# Side-chain swaps in a minibinder against the RAMA domain of human ankyrin repeat domain-containing protein 31

Target sequence: KKALNYSTAPKKKCIQIKDLILLGRINPGNNILEFKTQETTHKASILLNGKLKVESGQIYKNPVTWLKDLLGGNSYVTWNYAWSKVTYLGKELLRY

Starting binder sequence: NLLDENGLTIRQANLIPGIYWSLDDILDEGKPSERERMYIEMALSALGEIIQEYDERVDEALQ

This is the structural model for those sequences.
């Protein structure tokens, strides 16, 4: 019997918003993503193609690029941080 | 900021993801030739490995 092979390379491609839409786990929607800071709750819409659109009309490729811009552009934002802090329907993106 | 303590400025650390996403946009929207796609995919693979390693270090430092 072949042993389980967990020595394969670490997952190099992180799941994206469009993947969750295709899997039916989340849906596009207006102002459906939230990121809370001490000062305010920032919202973003999920577009059909999985990109994000904010109230100013600016479009971001993903939650990482959105949070990088919000935090000043000089911050290093990991996928794990962005997906753990941005919520969809009150639950972290990471949990979908 | 833990990134400065690890020997990179934040600007330097952000160069690699910036290039990665620019190349990814070209694959999605730029209609590259098969040869161009091959080179871009090779670059994305290499950049993705660097990003993954750096993200893991950052995530560990935040714990």

The site combined a lysine-rich surface with a loop spanning target N74 to T78. In helix 1 of the 63-residue binder, I10, A13 and P17 rested against this loop, N14 hydrogen-bonded to target K68 and the S75 backbone, and D25 and E29 formed salt bridges with target K61 and K51, respectively. In helix 2, binder Y54, D55, V58 and D59 gathered around target Y76 and T78, while binder E49 paired with target K12. All structures and binding outcomes described here were computed, not measured.

## Design 1: G18D/S45D

G18D/S45D made the binder more likely to bind, by the model, and both swaps were kept. In helix 1, G18 had made no stable contact, whereas D18 formed a salt bridge with target K68. Position 45, in helix 2, engaged the target with neither side chain. Added negative charge plausibly suited this basic surface, although the two swaps were not tested separately.

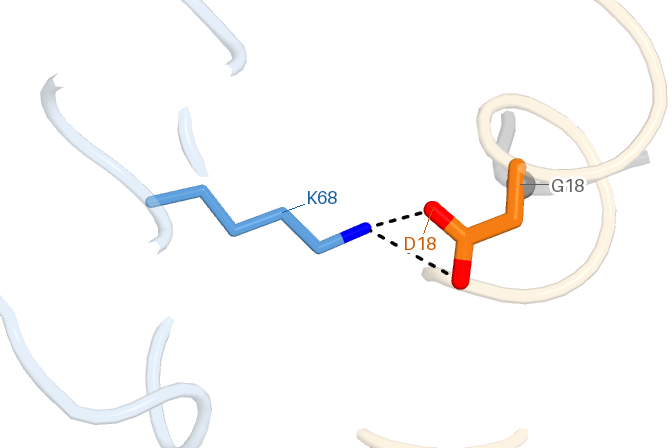
G18D near target K68, with the old side chain in gray, the new one in orange and the target in blue. Each close-up shows one of several predicted models, with close polar atoms joined by dashes; some don't hold up in repeat predictions, and the text doesn't count them.

## Design 2: W21D/Q52M/L62E

Adding W21D/Q52M/L62E raised the predicted likelihood of binding, making this the best design so far. In helix 1, W21 had lain against target K61, N62 and T65; the smaller D21 still touched K61 and hydrogen-bonded to N62. In helix 2, Q52 had touched target P10, whereas M52 met target K12, and binder position 62 stayed out of contact.

Binder D24 and D28 gained salt bridges with target K18, and binder D25 with target K51, while binder D18 lost its bridge. Removing the bulky tryptophan may have let the acidic face of helix 1 settle against the lysines.

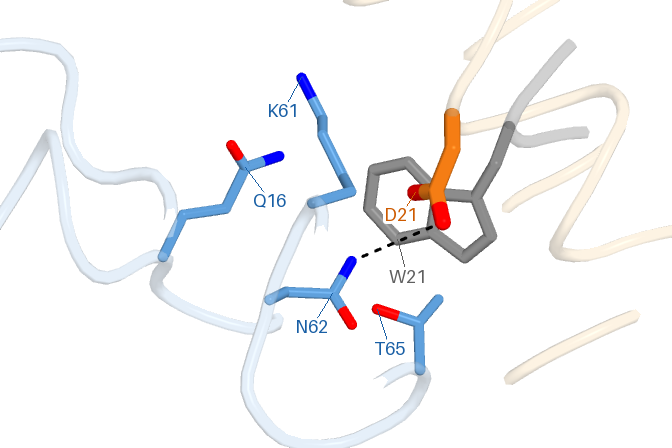
W21D with target Q16, K61, N62 and T65.

## Design 3: P17E/D55W/E56D

With P17E/D55W/E56D, the model judged binding far less likely than for design 2, and the swaps were dropped. The binder could no longer be placed reliably. Previously, binder P17 had grazed target K68 and Y76, and binder E56 had paired with target K12. Binder D55 had nestled against target Y76 and T78, hydrogen-bonding to Y76 and the W79 backbone. Tryptophan is much larger and cannot accept those bonds, so D55W is the likeliest cause.

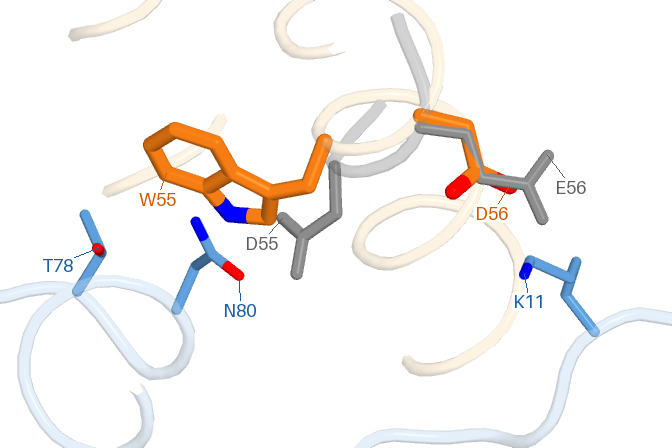
D55W and E56D with target K11, T78 and N80, the old binder overlaid on the new pose.

## Design 4: D24Q/D25Y

D24Q/D25Y was far less likely to bind than design 2, by the model, and was discarded. Binder D24 had bridged target K18 and K61, and binder D25 target K51 and K61. Their replacements only brushed K18 and K51, respectively, and binder D28 also lost its bridge to target K61. Neutral side chains probably could not hold this lysine cluster as the carboxylates had.

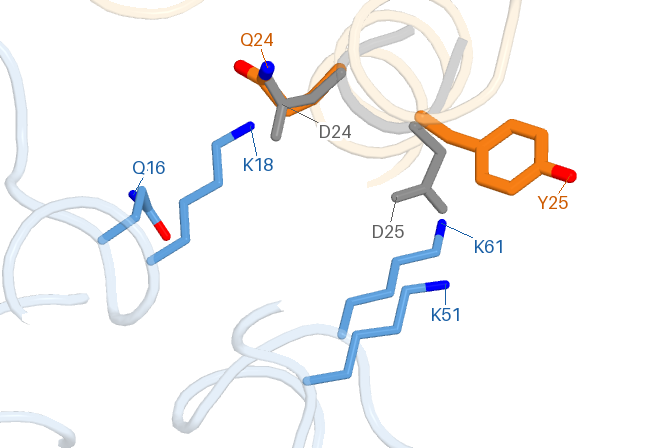
D24Q/D25Y with target Q16, K18, K51 and K61.

## Design 5: E56Q/V58I

E56Q/V58I left the modelled likelihood of binding about the same, so design 2 stood. Binder Q56 gave up the salt bridge that E56 had made with target K12, while binder I58 sat against target Y76 and T78 as valine had. This suggests that the bridge was dispensable and that position 58 had room for a slightly larger hydrophobic group.

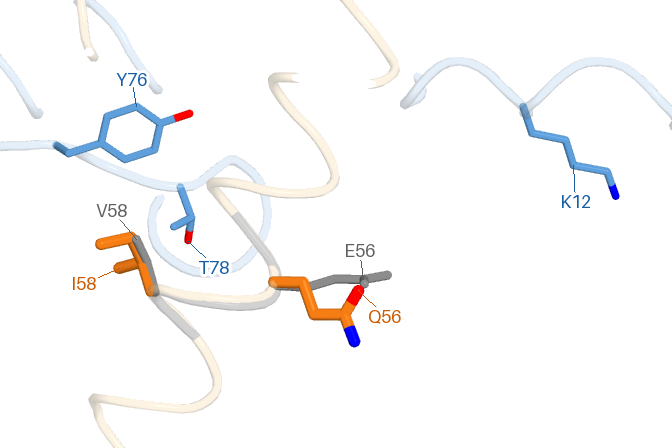
E56Q/V58I with target K12, Y76 and T78.

## Design 6: P32A/E49D/E53A

By the model, P32A/E49D/E53A was about as likely to bind as design 2, and it was not adopted. Binder positions 32, in a loop, and 53, in helix 2, had no lasting contact before or after. Binder E49 had none in design 2 either, but D49 formed a salt bridge with target K13, as did binder D45. Binder E29 lost its bridge to target K51, so gains and losses may have cancelled.

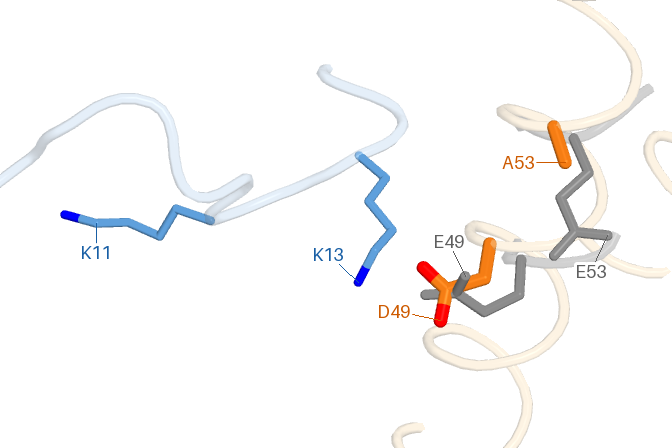
E49D and E53A with target K11 and K13.

## Design 7: I10A/K31N

I10A/K31N lowered the predicted likelihood of binding relative to design 2 and was set aside. Binder I10 had lightly touched target N74, S75 and Y76, whereas A10 made no stable contact. Binder loop position 31 was free of the target in both designs. The binder shifted, and its D24 lost the bridge to target K18 and its packing against K61. The larger isoleucine may have helped to seat helix 1.

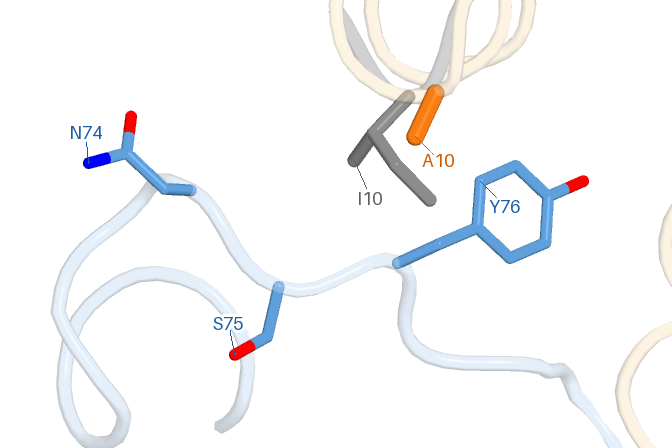
I10A with target N74, S75 and Y76.

## Design 8: S22Y/D28E/E41K

After S22Y/D28E/E41K, binding was about equally likely in the model, and design 2 remained the best design so far. Binder E28 bridged target K18 and K61 just as D28 had, suggesting that either length of acid fitted there. Neither the old nor the new residues at binder positions 22 and 41 engaged the target.

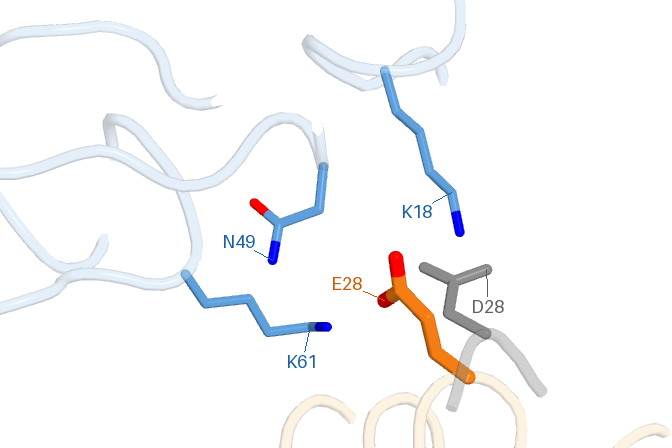
D28E with target K18, N49 and K61.

## Design 9: E5P/D18G/M52Q

E5P/D18G/M52Q made no appreciable difference to the predicted chance of binding, and design 2 was retained. Binder loop position 5 stayed out of contact, and G18 lacked the faint touch of D18 on target K68. Binder M52 had rested on target K12, whereas Q52 lay against target L4 and K13. Two earlier swaps were thus reversed without evident cost, so neither seemed essential in this background.

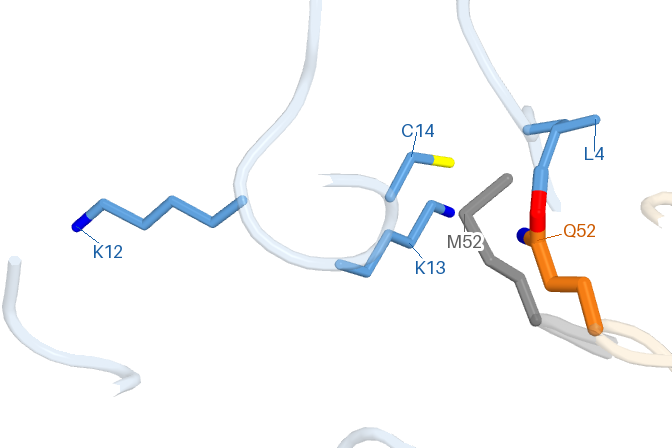
M52Q with target L4, K12, K13 and C14.

## Design 10: D28E/M52Q/D59N

The model found D28E/M52Q/D59N far less likely to bind than design 2, and it was dropped. No dependable binding position emerged. Previously, binder D28 had bridged target K18 and K61, binder M52 had touched target K12, and binder D59 had hydrogen-bonded to target T78. D28E and M52Q had each been tolerated in other combinations, which points to D59N without proving it. Asparagine resembles aspartate in shape but is uncharged and a weaker hydrogen-bond acceptor.

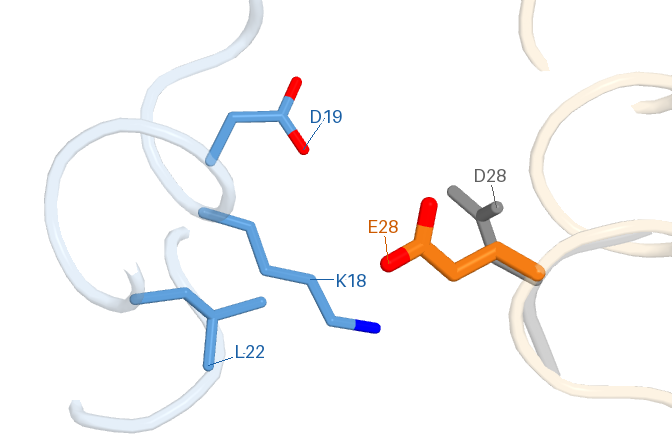
D28E with target K18, D19 and L22, the old binder overlaid on the new pose.

## Design 11: N14W/E29Y

N14W/E29Y sharply reduced the modelled likelihood of binding, leaving design 2 in place. The pose was too uncertain to assign new contacts. Binder N14 had hydrogen-bonded to target K68 and the S75 backbone while touching Y76, and binder E29 had paired with target K51. Large aromatic rings probably could not reproduce either the compact polar fit or the charge pairing.

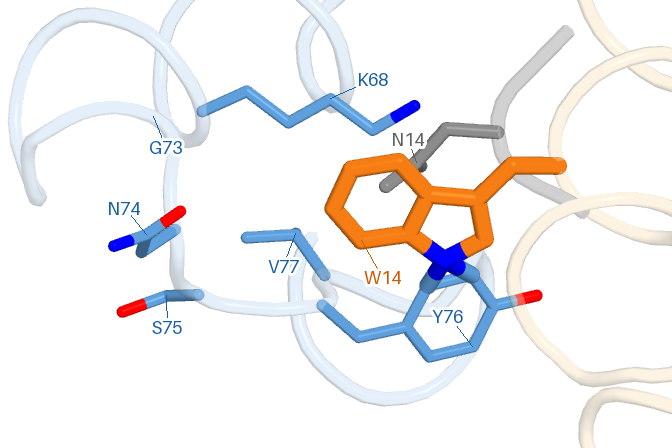
N14W with target K68, G73, N74, S75, Y76 and V77.

## Design 12: N14Y/D25Y

With N14Y/D25Y, binding was predicted to be far less likely than for design 2, and neither swap was kept. The model found no trustworthy placement. The tyrosines replaced both the binder's hydrogen-bonding partner for target K68 and S75 and its acid between target K51 and K61. Both positions had been altered in earlier unfavorable designs, and either could have been responsible.

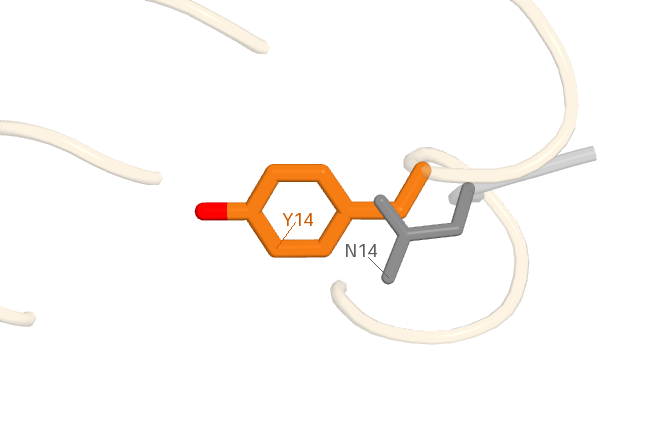
N14Y, with the old binder overlaid on the new pose and no target residues drawn.

## Design 13: D18E/E29D/D59S

D18E/E29D/D59S was much less likely to bind than design 2, by the model, and was not carried forward. Binder E18 skimmed target K68, as D18 had. Shortening binder E29 to aspartate reduced its salt bridge with target K51 to a glancing contact, and binder S59 hydrogen-bonded to target N80 instead of T78. Binder A13 and Y54 also lost their packing on target Y76. Inadequate reach at position 29, loss of the acid at 59, or both could explain the result.

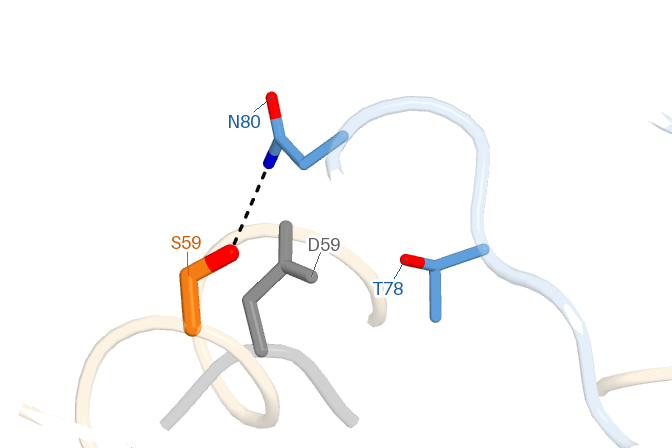
D59S with target T78 and N80.

## Design 14: N14Q/D25E/D55S

For N14Q/D25E/D55S, the computed likelihood of binding fell far below that of design 2, and the swaps were discarded. Binder Q14 still touched target Y76 but lacked the hydrogen bonds of N14. Binder E25 kept the bridge to target K61 but not to K51. Binder S55 bonded to target N80 and the W79 backbone, giving up the hold of D55 on target Y76 and T78. The pose also moved. Two swaps merely lengthened a side chain, so geometry may have mattered, though D55S could also account for the decline.

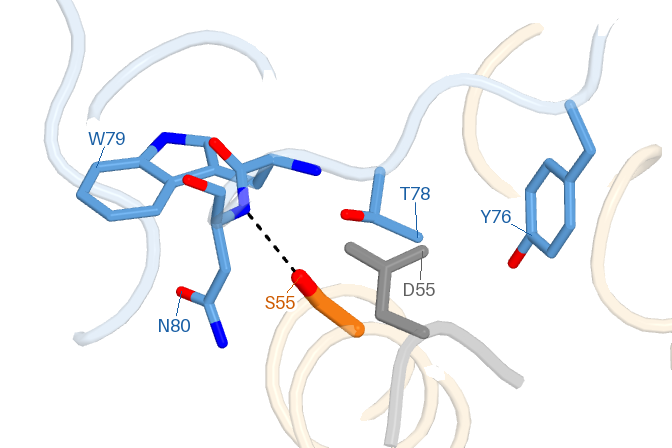
D55S with target Y76, T78, W79 and N80.

## Design 15: E49D/Y54R

E49D/Y54R was roughly as likely to bind in the model as design 2, which was kept. Binder D49 bridged target K13, where E49 had lacked a stable partner. Binder R54 only grazed target Y76, against which Y54 had packed. Either the aromatic contact was of secondary importance or the new contacts offset its loss.

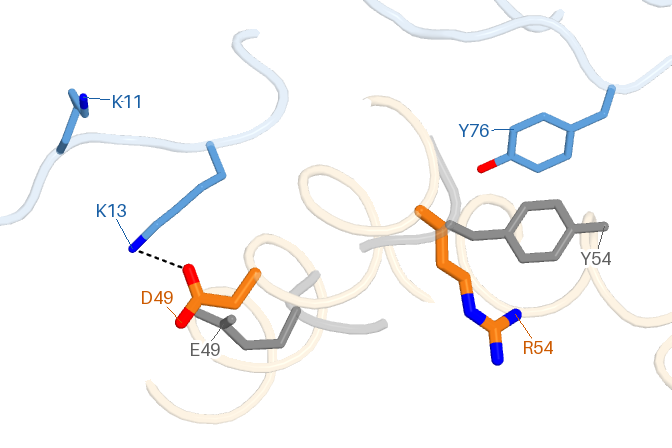
E49D/Y54R with target K11, K13 and Y76.

## Design 16: P17S/E41K/E53D

P17S/E41K/E53D was more likely to bind than design 2, by the model, and all three swaps were kept. Binder P17 had lightly touched target K68 and Y76, and S17 brushed only K68. Binder positions 41 and 53 made no stable contact before or after. The contacts do not explain the gain. Removing a proline may have steadied helix 1, but that swap was not tested alone.

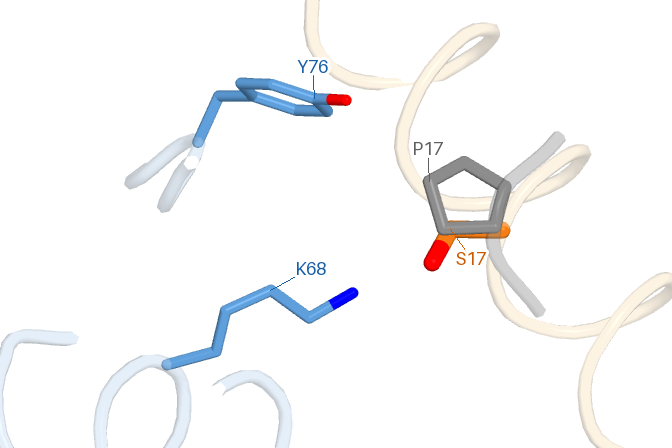
P17S with target K68 and Y76.

## G18D/S45D, W21D/Q52M/L62E and P17S/E41K/E53D combined

Design 16 was the best overall and was far more likely to bind than the starting binder, by the model, which predicted its interface with confidence.

Final binder sequence: NLLDENGLTIRQANLISDIYDSLDDILDEGKPSERERMYIKMALDALGEIIMDYDERVDEAEQ

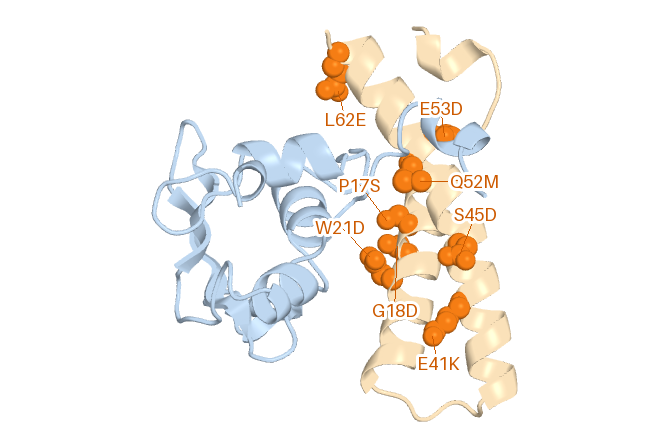
The whole final complex, with the target in pale blue, the binder in pale orange and side chains that differ from the start as orange spheres.

## What the target wants from a binder

The predictions favor an acidic face on helix 1, with binder D24, D25, D28 and E29 meeting target K18, K51 and K61, and the small binder D21 alongside. They also favor a close fit around target S75 to W79: hydrogen bonds from binder N14, D55 and D59, supported by packing from binder I10, A13, Y54 and V58. Binder E49 and M52 reached target K11 and K12 in the final complex but appeared replaceable. Glutamate at binder position 28, arginine at 54 and isoleucine at 58 were also tolerated.

The predictions argue against neutralizing binder D24 and D25, trimming I10, or placing large aromatics at positions 14, 25, 29 or 55. Every design that altered binder N14, D25, E29, D55 or D59 was far less likely to bind in the model, even when the swap was conservative. Because swaps always came in groups, individual roles remain inferences, but the favored course is to preserve both length and charge at those positions.